# A helical minibinder for a J domain-containing protein

A lone tryptophan lies among the arginines and leucines on the helical surface of the target, a J domain-containing protein from Myxococcota. The sequence shown may be only one domain of that protein.

Target sequence: MSYREARELARLRHELRQRLLSSHGDGAQAVLARFRQAAEVHSSTSPELRGEYERWKLRFELLMNAPRPN

The binder is an 88-residue miniprotein with two helices joined by a loop. In its starting form it cannot be placed on the target with confidence.

Starting sequence: PSRRERILDRISDEFERRGDRLFNRIIAVKAELRAAAAASGGSASSSSAVERLRRAIEDLKERYKRLEDEGEEAIDRVLEEAEEEEDD

Predicted complex (target, then binder):
Amino acid sequence: MSYREARELARLRHELRQRLLSSHGDGAQAVLARFRQAAEVHSSTSPELRGEYERWKLRFELLMNAPRPN
Amino acid sequence: PSRRERILDRISDEFERRGDRLFNRIIAVKAELRAAAAASGGSASSSSAVERLRRAIEDLKERYKRLEDEGEEAIDRVLEEAEEEEDD
């Protein structure tokens, strides 16, 4: 993986955290999709990215599917 | 892998470990707060447990923001050095 590609992944990770920490996770789904696409592009050279994507997806689902107070 | 790639990987790994621990704690405390508020009904905002959890979330979010800024700055510094070397 090139340094430019590593920079892009770091920016996607940063944005995922920011979106998931917002009140309603606004925009997190779009950033998740971008991360999944990057993980697929690099699947042969960096297979660990698929596992990282699954962890981000689980965090998003736990936040968005948690019971609401009403 | 190049020396620059190893440096970027090390920064990313360190930041990821530190960030994940803080991030997971924030998510867990947010879930606790939602559960405490639901169990308390209409008096949730005056509960000392709810107040403590809100304060913990605010503190964790501030720590998380500083950690993210630090990691981004470290990555950007390495990339800025690469650009300066190419100009020479």
């Amino acid at each position: 993986m090139s340094y430019r590609e590593a920079r892009e992944l770091a920016r996607l990770r940063h944005e995922l955290r920011q979106r998931l920490l917002s009140s309603h996770g606004d925009g997190a789904q779009a950033v998740l999709a971008r991360f999944r696409q990057a993980a697929e592009v690099h699947s042969s050279t960096s297979p660990e990215l698929r596992g990282e994507y699954e962890r981000w997806k689980l965090r998003f689902e736990l936040l968005m599917n948690a019971p609401r107070p009403n | 892998p190049s020396r620059r790639e190893r440096i970027l990987d090390r920064i990313s790994d360190e930041f990821e470990r530190r960030g994940d621990r803080l991030f997971n704690r924030i998510i867990a405390v947010k879930a606790e707060l939602r559960a405490a508020a639901a169990a308390s009904g209409g008096s949730a905002s005056s509960s000392s447990a709810v107040e403590r959890l809100r304060r913990a979330i605010e503190d964790l979010k501030e720590r998380y923001k500083r950690l993210e800024d630090e990691g981004e700055e470290a990555i950007d510094r390495v990339l800025e050095e690469a650009e300066e070397e190419e100009d020479d």

Every structure and every effect on binding described here is computed, not measured. Each variant is made from the best design so far, the incumbent, and compared with it. Mutations are always in the binder.

1. Our model estimates that F23→W, in the first helix, diminishes binding. Neither the phenylalanine design nor its bulkier tryptophan counterpart settles into a reliable pose, so no contact can account for the loss. The starting design remains the incumbent.

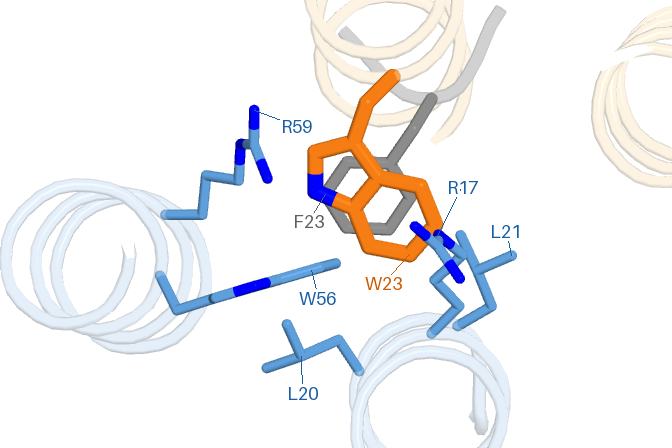
F23→W with target R17, L20, L21, W56 and R59, showing the old side chain in gray, the new one in orange and target residues in blue. In every panel, a dashed line is a polar contact in that particular model; the text follows the consensus of the predictions, so the two can differ.

2. If the binder carries F23→Y together with E68→M in the second helix, it is expected to bind less strongly. One mutation adds a hydroxyl to the ring and the other removes a negative charge. The pose remains uncertain, and the loss cannot be assigned to either.

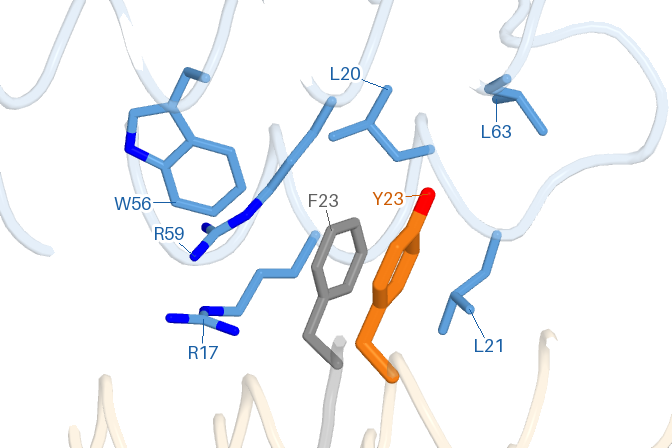
F23→Y with target R17, L20, L21, W56, R59 and L63.

3. On the matter of F23→E, predicted binding suffers. A carboxylate replaces the hydrophobic ring, again without a trustworthy pose. Since a larger ring also fares worse, the position may favor both the size and the nonpolar character of phenylalanine, which stays.

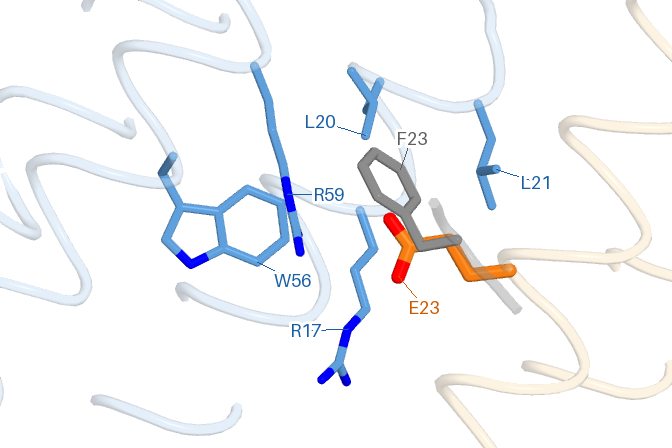
F23→E with target R17, L20, L21, W56 and R59.

4. Our model estimates that D9→L in the first helix and Y64→M in the second together boost binding. A credible pose now emerges, in which L9 grazes target A6 and M64 rests against target R17. Flexible methionine may suit the hydrocarbon stem of that arginine, and leucine may be a better neighbor for alanine than aspartate is, but their contributions are not separated. Both pass into the new incumbent.

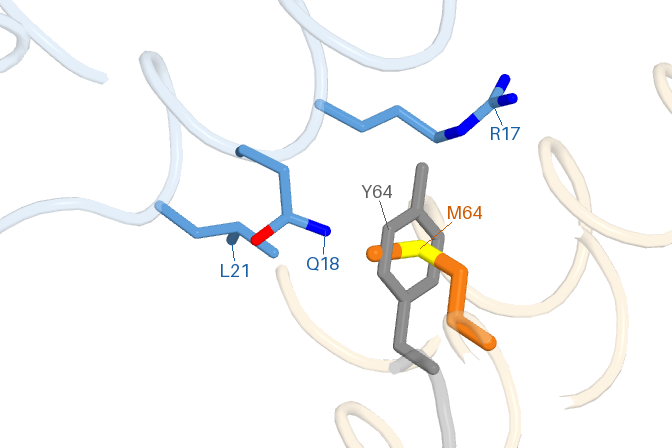
Y64→M with target R17, Q18 and L21.

5. If the incumbent is altered by L9→N, it is predicted to bind about as strongly. Asparagine gives up the faint contact with target A6, and binder E68 loses a hydrogen bond to target H14. Neither interaction seems decisive in this setting. The incumbent keeps L9.

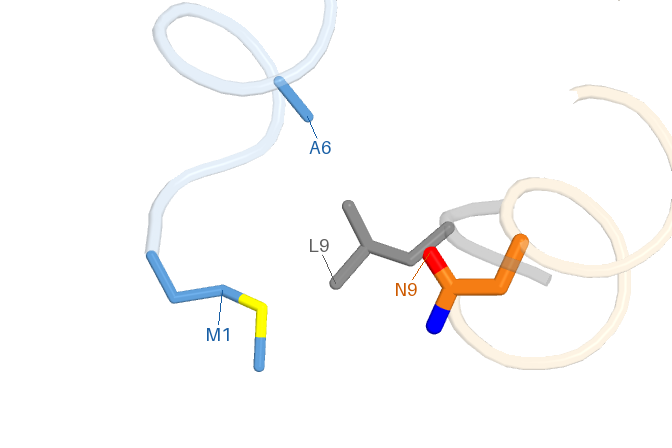
L9→N with target M1 and A6.

6. With E16→P, in the first helix, modelled binding suffers. The glutamate lies against target R13 and forms a salt bridge with target R17, whereas proline keeps only the R13 contact. New links appear from binder R4, K30 and E72 to target Y3, L21 and R11, respectively. The missing charge and proline's tendency to distort helices probably outweigh them.

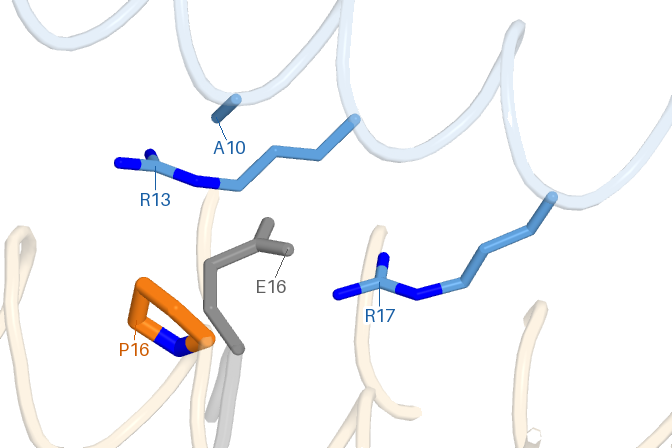
E16→P with target A10, R13 and R17.

7. Our model estimates that I75→H, late in the second helix, leaves binding essentially unchanged. Isoleucine sits against target Y3, and histidine reaches target R7 as well. The wider contact may simply offset the loss of a hydrophobic side chain. The incumbent retains I75.

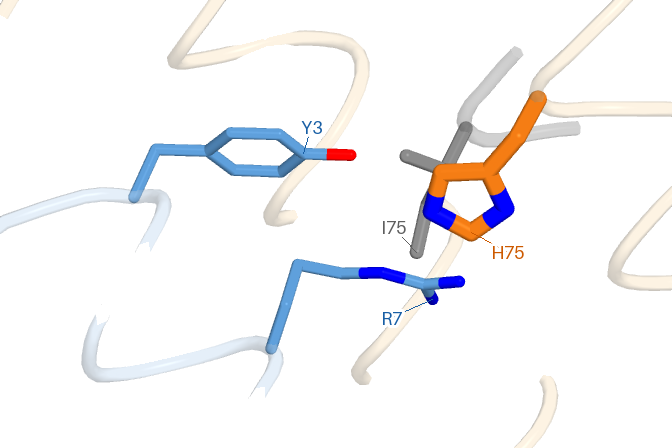
I75→H with target Y3 and R7.

8. If the second helix takes K65→Y, the binder is expected to hold the target more strongly. Lysine has no lasting partner, while tyrosine brushes target H14 and Q18. Such light contact may be only part of the explanation, since removing a positive charge near an arginine-rich surface could also help. This variant becomes the incumbent.

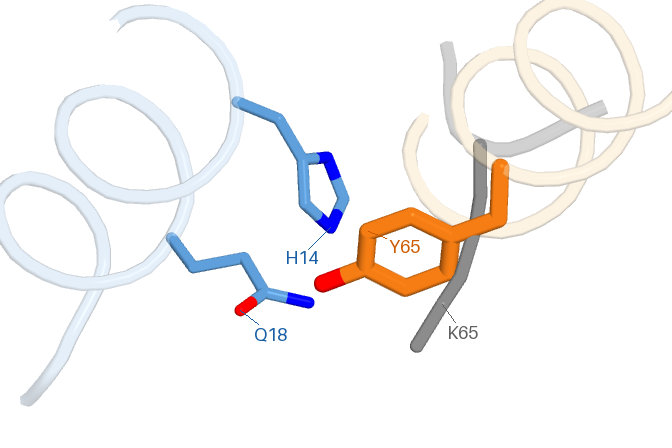
K65→Y with target H14 and Q18.

9. As for L9→A, predicted binding suffers. In the present incumbent, leucine skims target M1, S2, Y3 and A6, and alanine maintains none of these contacts. Because asparagine is tolerated in variant 5, side-chain size may matter more than hydrophobicity, although the two comparisons involve different incumbents.

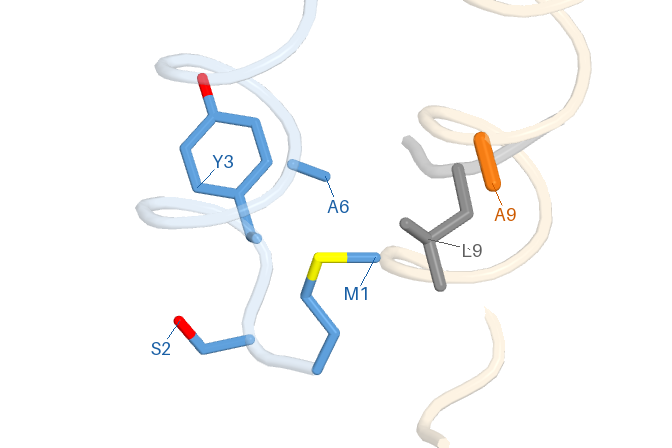
L9→A with target M1, S2, Y3 and A6.

10. Our model estimates that A44→P, in the loop between the helices, boosts binding. Neither residue stays in touch with the target, so contacts do not explain the gain. Proline restricts the backbone and might help hold the helices in a useful arrangement. The mutation is carried forward.

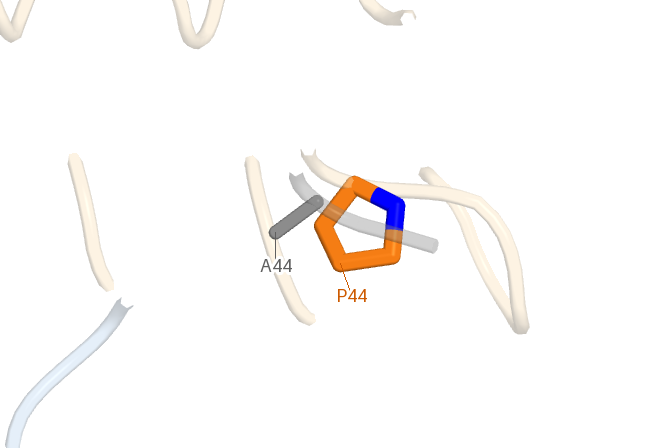
A44→P, with the old binder laid onto the new pose and no target residue near enough to draw.

11. If the first helix takes S12→N, the binder is predicted to bind far more strongly. Serine makes only glancing contact with target A10. The longer asparagine lies along target R7 and hydrogen-bonds to it, while binder E5 gains a hydrogen bond to the backbone of target Y3. The amide plausibly reaches a partner that serine cannot, seating this end of the helix more securely. N12 joins the incumbent.

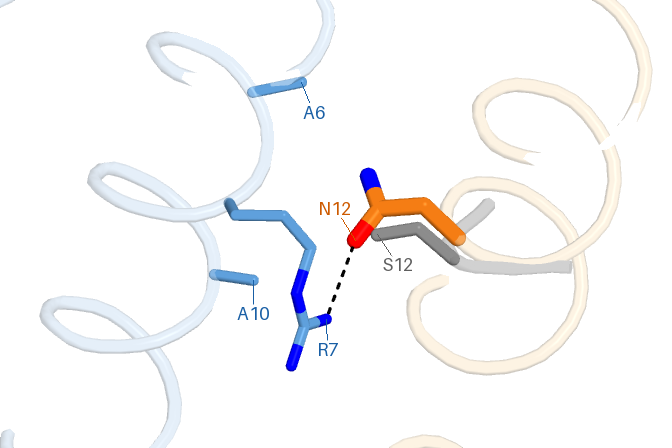
S12→N with target A6, R7 and A10.

12. On the matter of E16→D, computed binding suffers badly. Glutamate fits against target A10, hydrogen-bonds to target H14 and forms salt bridges with target R13 and R17. Aspartate, one methylene shorter, preserves only the salt bridges. Binder N12 also trades target R7 for the backbone of target A6, and binder I27 parts from target R59. New packing by binder M64 and Y65 does not compensate, suggesting that position 16 needs reach as well as charge.

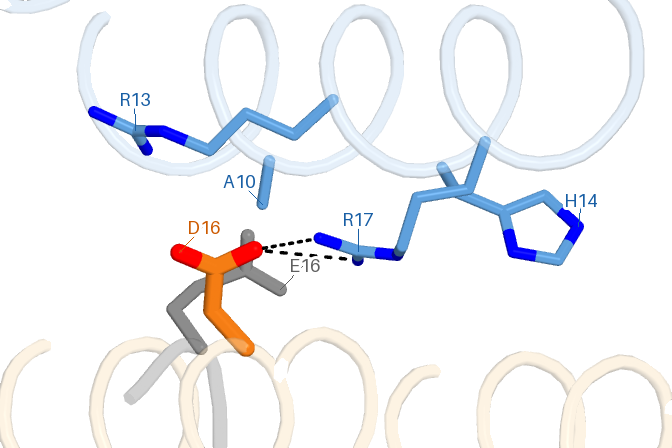
E16→D with target A10, R13, H14 and R17.

13. Our model estimates that R34→H, late in the first helix, makes no appreciable difference to binding. Arginine lies across A66 and P67 in the target's tail, and histidine retains only P67. The A66 contact therefore appears to be worth little. The incumbent stands, with R34.

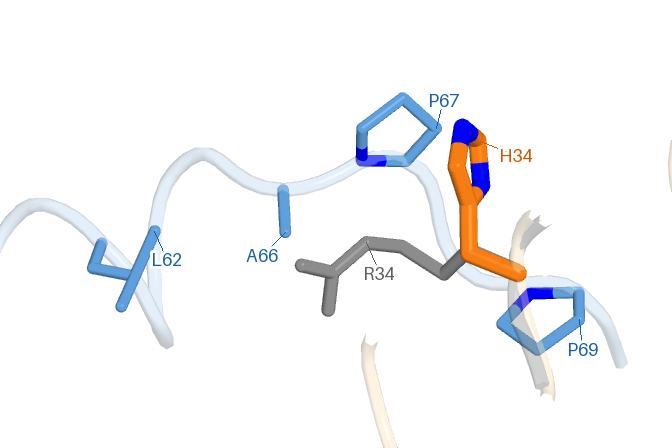
R34→H with target L62, A66, P67 and P69.

14. If the second helix takes E68→H, the binder is expected to bind less strongly. Both side chains lean on target H14, but histidine, largely uncharged, forfeits the salt bridge with target R17. Binder E16 also loses its hydrogen bond to target H14, and binder N12 and I27 lose packing, although Y65 settles against target Q18. An acid here probably helps organize the neighboring contacts.

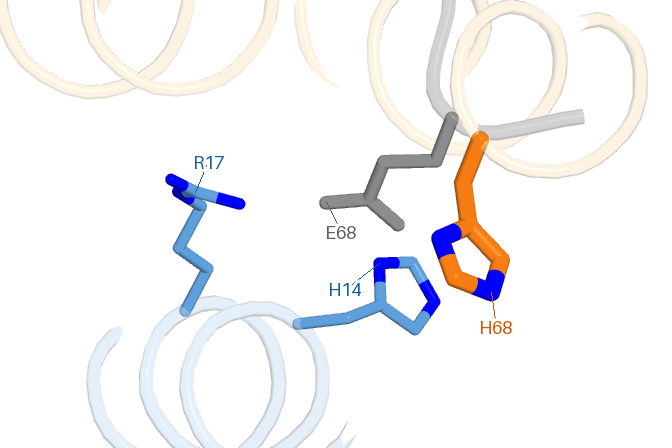
E68→H with target H14 and R17.

15. When E16→D is paired with S48→P, early in the second helix, predicted binding suffers severely. Position 48 has no stable target contact in either form. Aspartate again keeps the salt bridges while losing target A10 and H14, and it now lies near the like charge of target E52. Proline's share is unknown, but variant 12 shows that the shorter acid alone suffices for a large predicted loss.

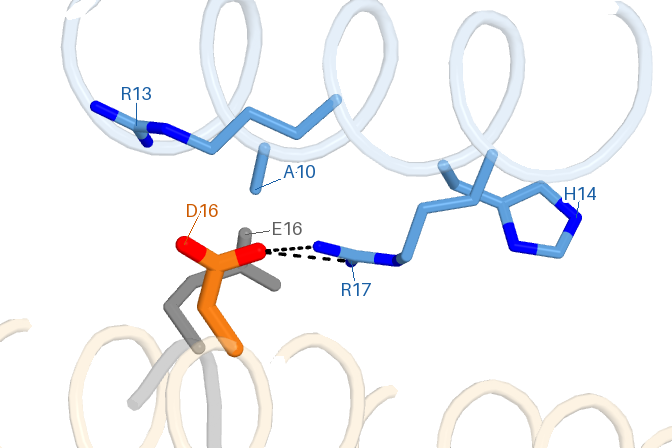
E16→D in the double variant, with target A10, R13, H14 and R17.

16. Our model estimates that E5→Y, near the binder's amino terminus, greatly diminishes binding. Glutamate nestles against target Y3 and hydrogen-bonds to its backbone. With tyrosine, the binder can no longer be placed reliably, so there are no new contacts to inspect. The carboxylate may anchor this end in a way that a bulky ring cannot.

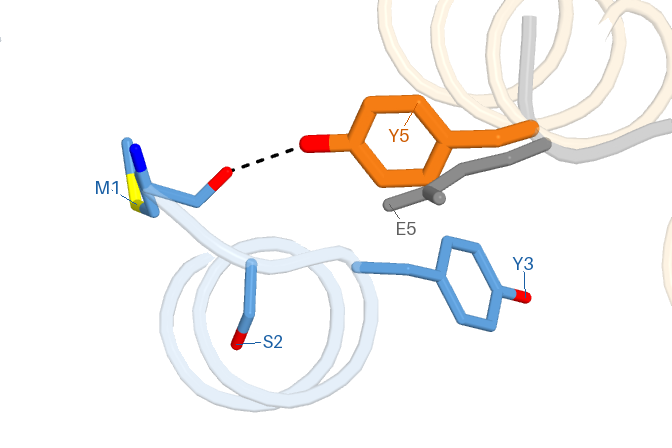
E5→Y with target M1, S2 and Y3.

17. If the binder combines A31→L in the first helix with the reversion M64→Y, it is predicted to bind less strongly. Leucine meets target L62, where alanine had no partner. Tyrosine keeps methionine's contact with target R17 and adds a hydrogen bond to target H14. However, binder E16 loses its own bond to that histidine, binder E68 its salt bridge to target R17, and binder N12 its packing against target R7. These losses seem to outweigh the gains, which include further polar links elsewhere, though neither mutation can be blamed alone.

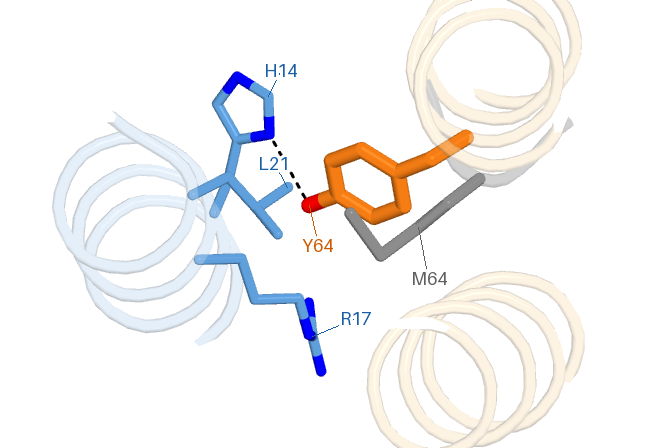
M64→Y with target H14, R17 and L21.

18. With A37→E in the first helix and E72→K in the second, modelled binding suffers. Alanine sits against target P69, and E72 forms a salt bridge with target R7. Neither replacement finds a steady partner, and binder N12 loses its packing against R7, although binder E68 gains a hydrogen bond to target H14. Repulsion between lysine and arginine and the loss of a small nonpolar contact are both plausible causes.

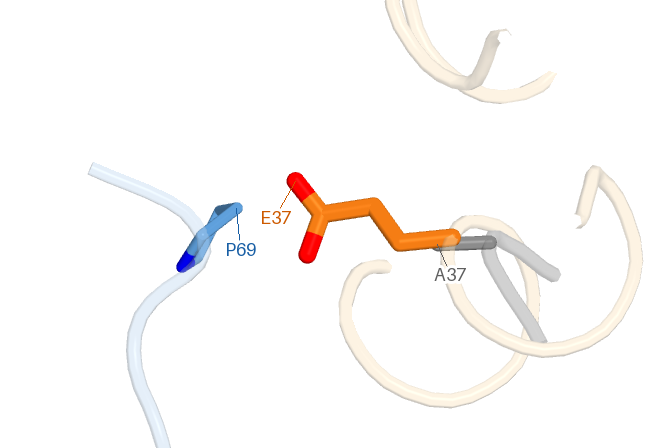
A37→E with target P69.

The best design overall is variant 11, which carries D9→L, S12→N, A44→P, Y64→M and K65→Y. It is predicted to bind far better than the starting design, and its interface is modelled with confidence.

Final sequence: PSRRERILLRINDEFERRGDRLFNRIIAVKAELRAAAAASGGSPSSSSAVERLRRAIEDLKERMYRLEDEGEEAIDRVLEEAEEEEDD

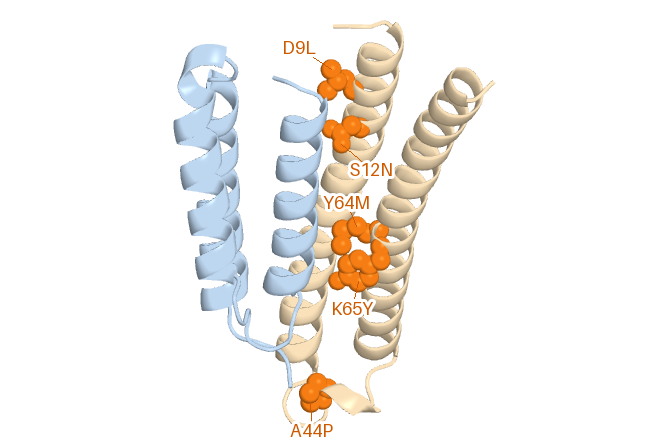
The whole final complex, with the target in pale blue, the binder in pale orange and side chains that differ from the start as orange spheres.

Against this target, the predictions favor well-placed acids facing the arginines. Binder position 16 is the clearest case, calling for a glutamate long enough to engage target A10 and H14 as well as R13 and R17. Binder E68 shares target R17, with M64 packed alongside, and tyrosine is preferred to lysine at 65. Binder E72 pairs with target R7, while binder D20 and N24, both untested, hold target R59.

At the target's amino-terminal end, the predictions favor glutamate at binder position 5 for the backbone of target Y3, asparagine at 12 for target R7, and something larger than alanine at 9. Farther along, binder F23 occupies a largely hydrophobic patch formed by target R17, L20, L21, W56 and R59, flanked by binder I26 and I27. Binder L33 and A37 offer nonpolar surface to target P69, and proline is favored at loop position 44, away from the interface. Positions 34 and 75 both tolerate histidine.

The changes to avoid, by these predictions, are shortening or removing the acid at 16, giving up the acids at 5 and 68, and replacing F23 with a larger ring or an acid. A new contact is best judged alongside the existing ones it displaces.